# Side-chain swaps in a nanobody against Mesorhizobium EthD

The target is the ethyl tert-butyl ether degradation protein EthD from Mesorhizobium, possibly a single domain of it: MSRHIFAVLTNPVDGREEEFNAWYDDRHLHDMLKLPGLVSAQRFRLSSEQIAATPYRYLVLYDIETNDLAETIRELKAKDGTDEIPTTMALASGVLASFFEPIGPLVARP

The starting binder is this nanobody, numbered sequentially along its chain: EVQLQASGGGLVQAGGSLRLSCAASGRTGRIHEIAWFRQAPGKEREFVTAISRNDGATSYTDSVKGRFTISRDNAKNTVYLEMNSLKPEDTAVYYCATSSWPFYSLSSEEEDYDYWGQGTQVTVSS

Co-folded model of the target and the binder:
């Protein structure tokens, strides 16, 4: 099993943030976790303290364990926007999403 | 599958106006954005404009900014391109296209679009 992270940066449609967060928390995270290889998910909101401006207010990190990331991506593409992984009209355009793999060990404080 | 029907082309004098339509049918719930591309004789197909389904965000190539306006009627699954102050260099076959993948929004890259309509000819006489 190889480890990956799927990082997704998003914004709500203006005036629909409550609907956006409810969709994410109550439905979307759980639907995504049914995809092969997705093992955990955590949502983050942009912190009020920043080093530089960014256009994204929300992030989700999915942890993935799989021997076949291509299968995970095929299943996501097939199911996203269907009854299995419904979308929301409260999700603004310009979603930025990428898969990453580790290139070194986890380094932690002793 | 998504089917796209582009229409509204024709012959117009320089300085004139045209309105193009792109009607979508089939699995329209999968549409995240619709774009217009154009191909002039002897040239490569180029991006003109795109609009997002959810928030109406738009992008325009520089040469059409201020002259062209893209809009969407979600109830009709139709996108419009209002073309004003037309120039002879706007002469081209215009294509609408849609992306089924939501993670590249307002892309100017034609390979990011999965479904393409038949073209409609726009001819601007000097």
């Amino acid at each position: 099993m190889s480890r990956h992270i799927f990082a997704v940066l998003t914004n709500p449609v203006d005036g629909r943030e409550e609907e956006f967060n409810a969709w994410y928390d109550d439905r979307h995270l759980h639907d995504m976790l049914k995809l092969p290889g997705l093992v955990s998910a955590q949502r983050f909101r942009l912190s009020s303290e920043q080093i530089a401006a960014t256009p994204y207010r929300y992030l989700v990190l999915y942890d993935i364990e799989t021997n076949d990331l291509a299968e995970t991506i095929r299943e996501l593409k097939a199911k996203d926007g269907t009854d299995e992984i419904p979308t929301t009209m409260a999700l603004a355009s310009g979603v930025l999403a990428s898969f990453f793999e580790p290139i070194g060990p986890l380094v932690a404080r002793p | 599958e998504v089917q796209l029907q582009a229409s509204g082309g024709g012959l117009v004098q320089a300085g004139g106006s045209l309105r193009l339509s792109c009607a979508a049918s089939g699995r329209t719930g999968r549409i995240h954005e619709i774009a217009w591309f154009r191909q002039a004789p002897g040239k490569e197909r180029e991006f003109v404009t795109a609009i997002s389904r959810n928030d109406g965000a738009t992008s325009y190539t520089d040469s059409v900014k201020g002259r062209f306006t893209i809009s969407r009627d979600n109830a009709k699954n139709t996108v419009y391109l209002e073309m004003n102050s037309l120039k002879p260099e706007d002469t081209a076959v215009y294509y609408c296209a849609t992306s089924s993948w939501p993670f590249y929004s307002l892309s100017s890259e034609e390979e990011d679009y999965d479904y393409w309509g038949q073209g409609t000819q726009v001819t601007v006489s000097s």

Every structure and every change in binding described here is a computed prediction, not a measurement.

## 1. S100R and W101S

Swapping S100R and W101S together in CDR3 gives a better predicted binder than the starting design. Trp101 gives up its packing against the target's helical Leu76 and Lys77, and the small serine finds no lasting partner. Arg100 only grazes target Lys77, though Ser100 had no stable contact at all. Elsewhere, binder Asp55 settles against target Ala92, while binder Arg30 loses its hydrogen bond to the Lys77 backbone. These contacts don't explain the gain or show which swap is responsible. Both are carried forward.

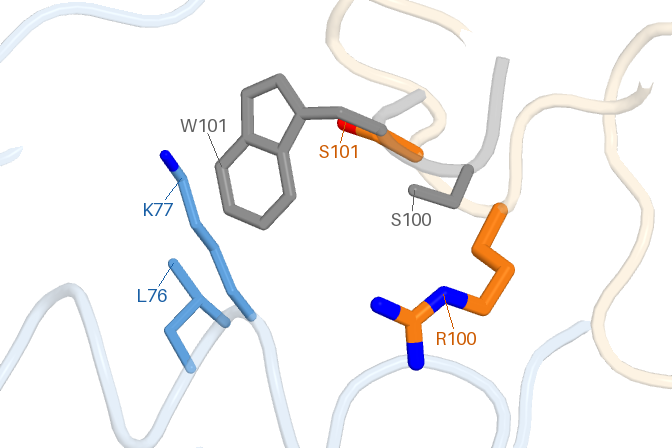
S100R and W101S beside target Leu76 and Lys77, with old side chains in gray, new ones in orange and target residues in blue. The close-ups each come from a single predicted structure, whose polar contacts are dashed; the text counts only contacts that most of the models share.

## 2. R53Y and S105N

R53Y in CDR2 and S105N in CDR3 are predicted to be neutral as a pair. Tyr53 only brushes target Met89, where the arginine packed against it. Asn105 keeps the serine's hydrogen bond to the backbone of target Gly94, packs against that residue and also bonds to the Val95 backbone. Binder Arg100 picks up target Gly81, and binder Asp55 lets go of Ala92. Gains and losses may simply cancel, and neither swap is kept.

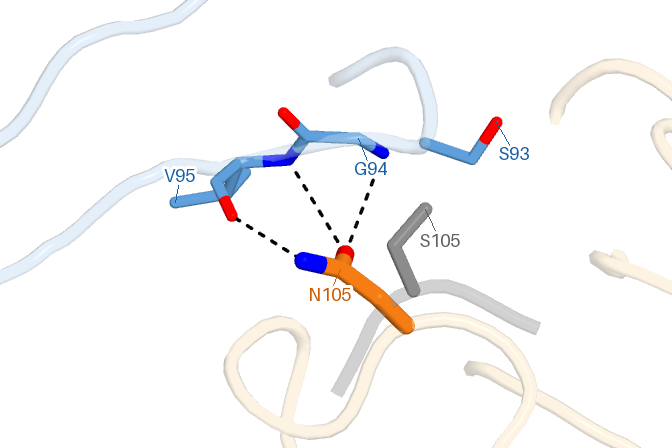
S105N with target Ser93, Gly94 and Val95.

## 3. N54I

With N54I in CDR2, the modelled interaction gets much weaker. Asn54 hydrogen-bonds to the backbone of target Thr88 and Leu91 and packs against Met89, all in a loop. Isoleucine is similar in size but has no polar side-chain atoms to make those bonds, a likely reason for the loss. The variant cannot be placed reliably on the target, so Asn54 stays.

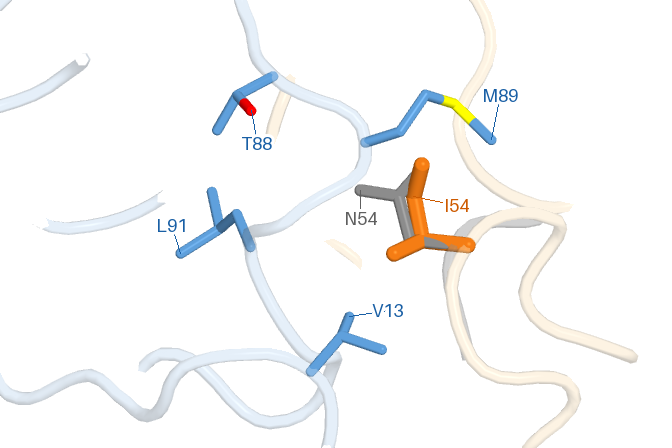
N54I overlaid on the earlier design's pose, with target Val13, Thr88, Met89 and Leu91.

## 4. N54F and F103W

The calculation strongly disfavors N54F in CDR2 combined with F103W in CDR3. Phenylalanine at 54 cannot supply the asparagine's hydrogen bonds to the target backbone. Tryptophan enlarges a ring that was already nestled against target Phe6, Leu76, Val95 and Ala97. No dependable binding geometry emerges, and this round alone cannot divide the blame, though round 3 makes position 54 a suspect. Both swaps are dropped.

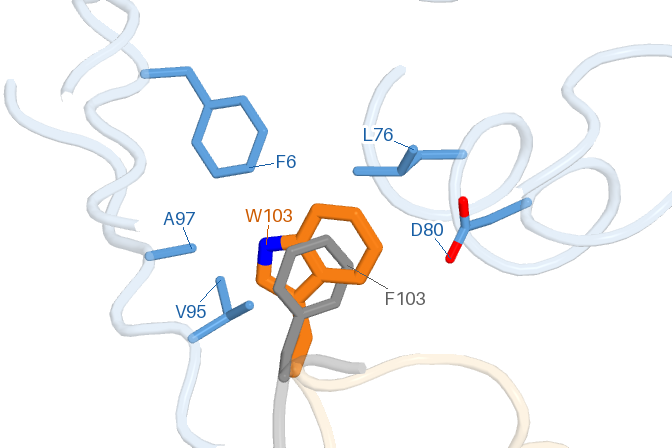
F103W among target Phe6, Leu76, Asp80, Val95 and Ala97.

## 5. G29E and R30L

Making G29E and R30L in CDR1 leaves the modelled interaction about as strong as in the best design so far. Position 29 skims target Thr87 before and after, and position 30 likewise skims Gly81 and Thr82. Such marginal contact probably explains why large changes in charge are tolerated. Binder Arg100 gains hydrogen bonds to the backbone of target Lys77 and Ala78 and packs on Gly81, without a net benefit. The pair is not adopted.

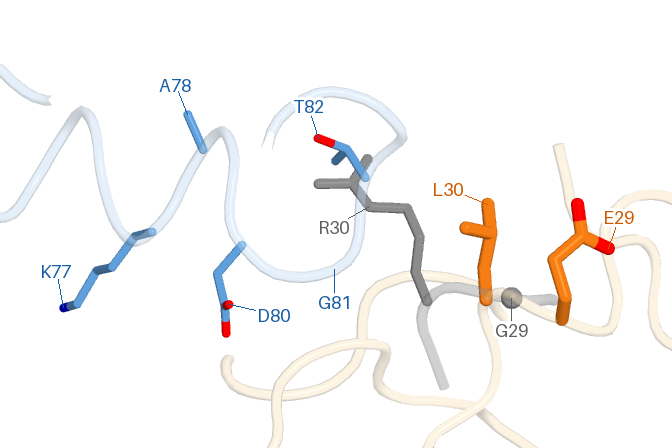
R30L and G29E near target Lys77, Ala78, Asp80, Gly81 and Thr82.

## 6. N54R

N54R produces a far poorer predicted binder, whose position on the target is uncertain. Arginine can donate hydrogen bonds, but it is charged and much longer than asparagine. Its donor groups presumably cannot sit where the short amide meets the backbone of target Thr88 and Leu91. Polarity alone seems insufficient here, and the swap is discarded.

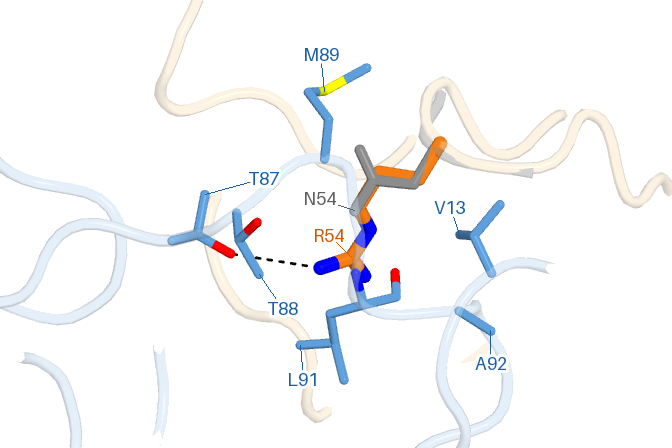
N54R with target Val13, Thr87, Thr88, Met89, Leu91 and Ala92.

## 7. D55S

The CDR2 swap D55S is predicted to be highly deleterious. Asp55 packs against target Ala92 and Ser93 and hydrogen-bonds to both the backbone and the side chain of Ser93. A carboxylate is well suited to accepting from a backbone NH and a hydroxyl at once, which the shorter, uncharged serine probably cannot match. The variant has no trustworthy bound arrangement, and Asp55 remains.

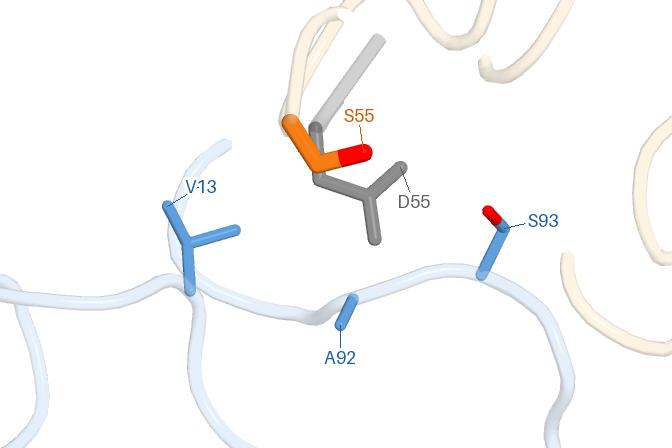
D55S beside target Val13, Ala92 and Ser93.

## 8. R30H and F103W

Together, R30H and F103W are predicted to be harmless but bring no advantage. His30 packs against target Gly81 and Thr82, which the arginine only skimmed, and hydrogen-bonds to Asp83. Trp103 keeps the phenylalanine's partners, extends to target Val8 and Asp80, and hydrogen-bonds to the latter. Binder Arg100 gains the same contacts as in round 5, while binder Asp55 loses Ala92. A busier interface need not be a better one, and the best design so far is unchanged.

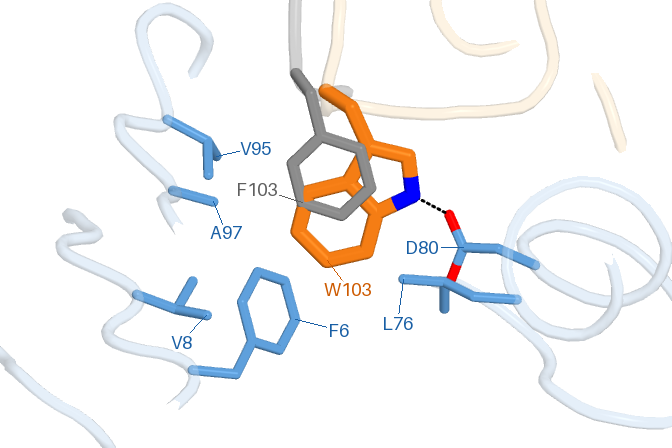
F103W with target Phe6, Val8, Leu76, Asp80, Val95 and Ala97.

## 9. R30S and S105D

The modelled interaction gets stronger with R30S and S105D. Ser30 packs on target Gly81, where the arginine made only glancing contact. Asp105 preserves the hydrogen bond to the backbone of target Gly94 and adds packing against it. Binder Arg100 bonds to the Lys77 and Ala78 backbone, and binder Asp55 loses Ala92.

Those Arg100 bonds also appeared in rounds 5 and 8, so removing Arg30 may give Arg100 room. Those rounds were neutral, however, so the bonds alone don't explain this gain. Neither swap can be singled out, and both join the best design so far.

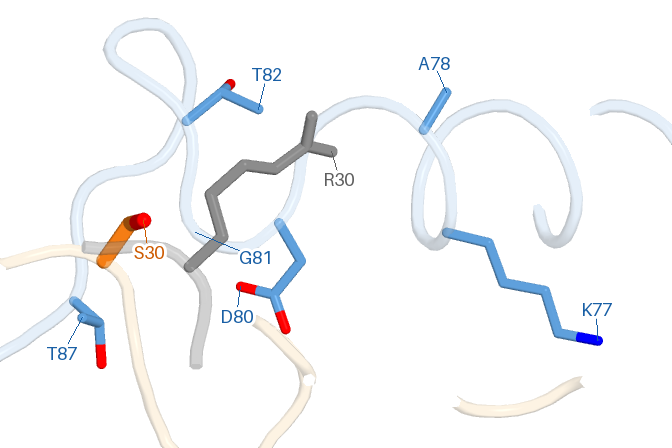
R30S near target Lys77, Ala78, Asp80, Gly81, Thr82 and Thr87.

## 10. N54D and S101G

N54D paired with S101G is predicted to be very harmful, and no convincing complex forms in the model. Aspartate has nearly the shape of asparagine but trades its hydrogen-bond donor for a negative charge, probably a poor match for backbone carbonyls around target Thr88 and Leu91. Glycine removes a serine that only brushed target Asp80, and may also loosen CDR3. The earlier rounds point toward position 54, without excluding a role for the glycine. Neither swap is kept.

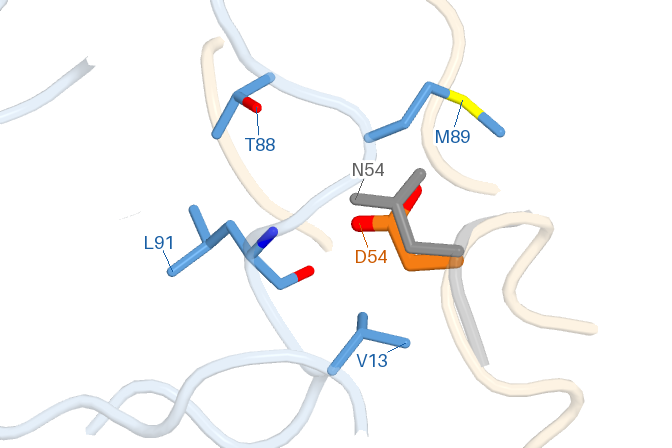
N54D overlaid on the earlier design's pose, with target Val13, Thr88, Met89 and Leu91.

## 11. F103W

On its own, F103W is disfavored by the calculation. The tryptophan holds on to target Leu76 and Ala97 and reaches Asp80, but loses Phe6 and Val95. The hydrogen bond to Asp80 from round 8 is absent too. The larger ring apparently fits this hydrophobic patch in a way that depends on the rest of the binder, and it has not improved any design carrying it. Phe103 stays.

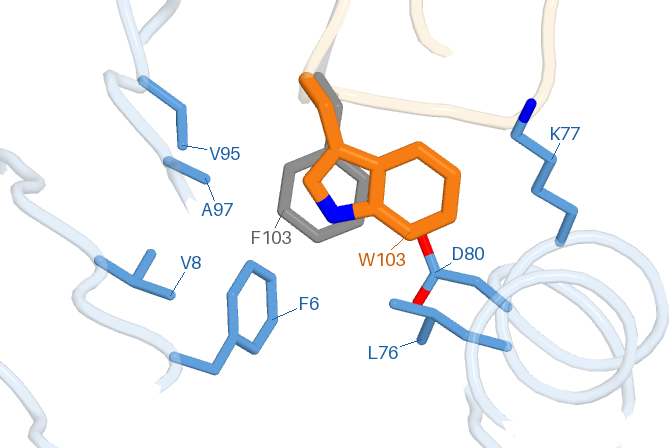
F103W with target Phe6, Val8, Leu76, Lys77, Asp80, Val95 and Ala97.

## 12. S52N

S52N in CDR2 is predicted to be beneficial. The serine hardly reached target Ser93, whereas the slightly longer asparagine packs against it. It plausibly fills a gap next to the residue that binder Asp55 already holds. The gain comes even though binder His32 loses a hydrogen bond to target Thr87. Asn52 is carried forward.

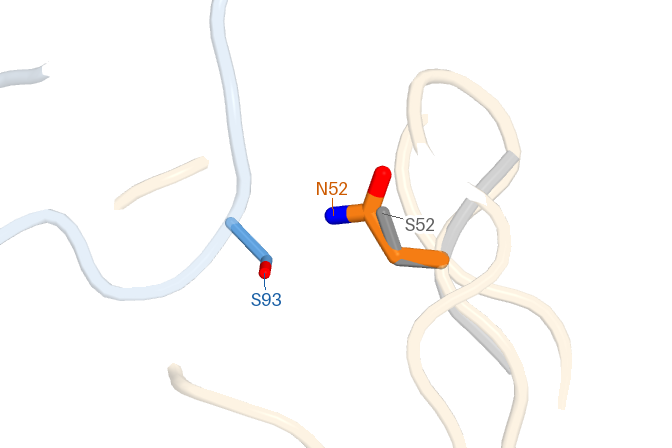
S52N next to target Ser93.

## 13. S30H and N52H

Histidines at both positions, S30H and N52H, make a poorer predicted binder. His30 replaces a serine that by now only grazes target Gly81, packing on Gly81 and Thr82 and hydrogen-bonding to Asp83, as in round 8. His52 packs on target Ser93 just as the asparagine did, and binder Pro102 gains contact with target Asp80. The contacts don't account for the decline, and the swaps' effects cannot be separated. Both are set aside.

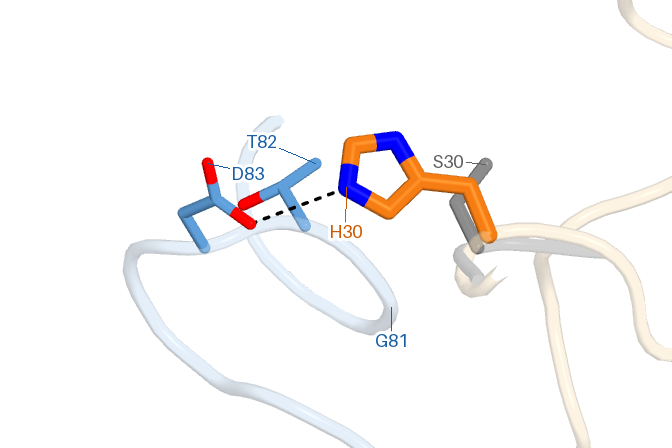
S30H with target Gly81, Thr82 and Asp83.

## 14. N54F

Tried alone, N54F makes the modelled interaction far weaker, with no reliable placement on the target. It could therefore account for the round 4 result without any help from F103W. Hydrophobic, aromatic, basic and acidic replacements have all fared badly here, the acidic one alongside another swap. The likeliest reading is that the backbone of target Thr88 and Leu91 calls for a short, neutral hydrogen-bond donor. Asn54 is retained.

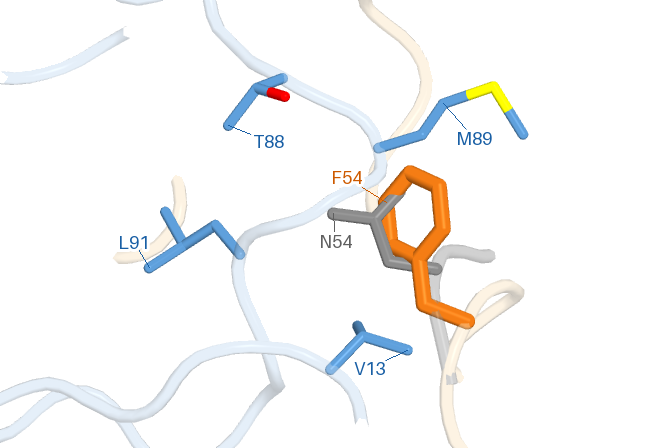
N54F with target Val13, Thr88, Met89 and Leu91.

## 15. R27A and G29S

The CDR1 swaps R27A and G29S are predicted to be neutral. Alanine gives up the salt bridge between Arg27 and target Asp83 and makes no lasting contact, while Ser29 brushes target Thr87 as the glycine did. The salt bridge seems to add little, as is common when charges are exposed to water. The best design so far keeps Arg27 and Gly29.

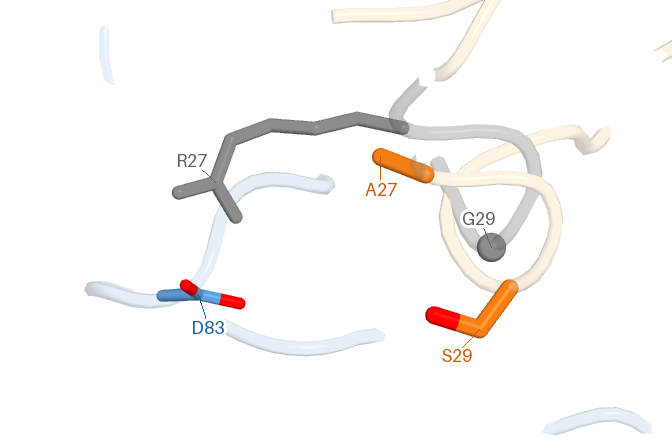
R27A and G29S with target Asp83.

## 16. P102M

The calculation favors P102M in CDR3. Methionine keeps the proline's packing on target Leu91 and extends to Val95, and its backbone hydrogen-bonds to target Asp80. Proline has no backbone NH, so replacing it may both free a donor and supply a flexible hydrophobic side chain. The neighbors adjust as well: binder Ser101 hydrogen-bonds to Asp80, and binder Phe103 trades target Val95 for Val8 and Asp80. Met102 goes into the best design so far.

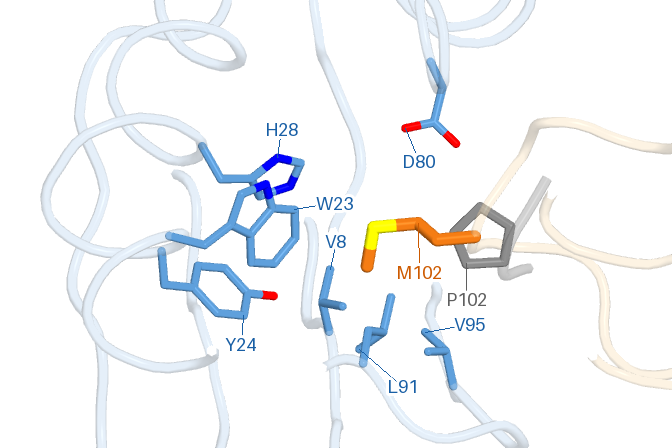
P102M with target Val8, Trp23, Tyr24, His28, Asp80, Leu91 and Val95.

## 17. R100S

Returning to the original serine with R100S is predicted to be harmful. At this stage Arg100 hydrogen-bonds to the backbone of target Lys77, Ala78 and Asp80 and lies along Asp80, Gly81 and Thr82. Serine retains only the Asp80 backbone bond and the Gly81 packing. The target's helix ends here, and a long, positive side chain probably suits its exposed carbonyls. This round isolates a contribution from Arg100 in the current design, and it stays.

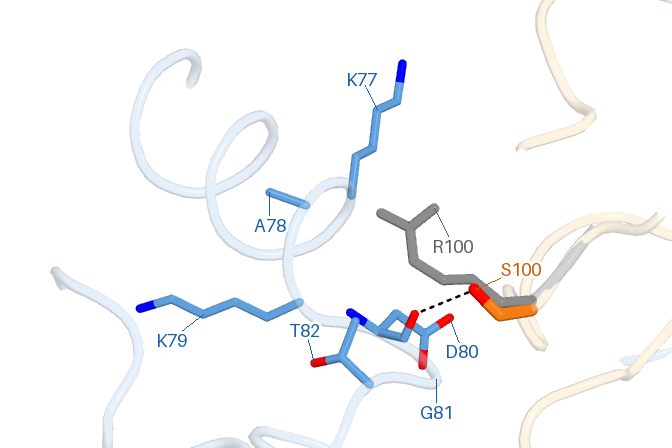
R100S with target Lys77, Ala78, Lys79, Asp80, Gly81 and Thr82.

## 18. S101A and F103L

The modelled interaction weakens when S101A is combined with F103L. Alanine lacks the hydroxyl that bonded to target Asp80 and only grazes it. Leucine still packs on target Phe6, Leu76 and Asp80 but falls short of the strand residues Val8 and Ala97. Binder Met102 shifts from target Val95 toward Trp23, Asp80 and Thr87, which apparently does not compensate. Either swap could be responsible, and neither is carried forward.

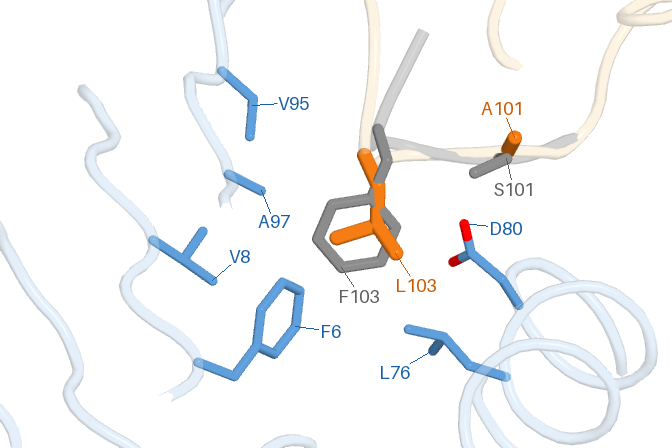
F103L and S101A with target Phe6, Val8, Leu76, Asp80, Val95 and Ala97.

## 19. R27Y and R100E

R27Y with R100E gives a much poorer predicted binder. Tyr27 turns the salt bridge with target Asp83 into a hydrogen bond. Glu100 loses all of the arginine's backbone bonds and only skims target Asp80, Gly81 and Thr82, while binder Arg53 loses its packing on Met89. Since removing Arg27 was tolerated in round 15, the glutamate is the likelier cause: it cannot donate to carbonyls, and it brings negative charge close to Asp80. Both swaps are rejected.

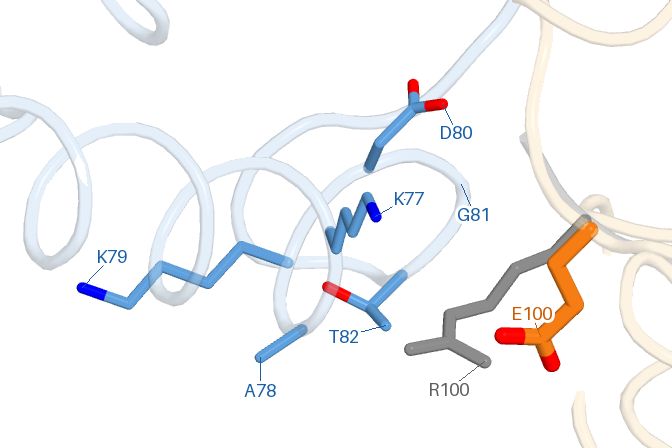
R100E with target Lys77, Ala78, Lys79, Asp80, Gly81 and Thr82.

## The final design

The best design overall comes from round 16 and carries R30S, S52N, S100R, W101S, P102M and S105D. It is a far better predicted binder than the start, and its interface is modelled with confidence.

Its sequence is: EVQLQASGGGLVQAGGSLRLSCAASGRTGSIHEIAWFRQAPGKEREFVTAINRNDGATSYTDSVKGRFTISRDNAKNTVYLEMNSLKPEDTAVYYCATSRSMFYDLSSEEEDYDYWGQGTQVTVSS

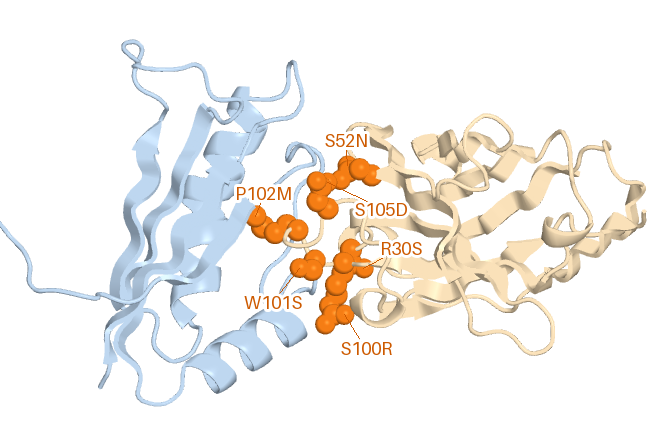
The whole final complex, with the target in pale blue, the binder in pale orange and the side chains that differ from the start as orange spheres.

## What this target wants from a binder

The predictions favor an interface carried by CDR2 and CDR3. In CDR2, they call for the short, neutral amide of Asn54 against the backbone of target Thr88 and Leu91, and the carboxylate of Asp55 on target Ser93. Every variant that changed either was predicted to be far weaker. Asn52 adds useful packing on Ser93.

In CDR3, they favor a long, positive donor at 100 for the target backbone from Lys77 to Asp80. At 102 they favor methionine, which offers a backbone NH to target Asp80 and hydrophobic packing to Leu91 and Val95. At 103, phenylalanine suits the patch formed by target Phe6, Val8, Leu76 and Ala97. Ser101 bonds to target Asp80 and Asp105 to the Gly94 backbone, though neither was tested alone.

CDR1 appears more forgiving, and extra contacts there did not bring a predicted gain by themselves. The calculations argue against replacing Asn54 or Asp55, shortening Arg100 or reversing its charge, restoring proline at 102, and moving to a larger or, less certainly, a smaller side chain at 103.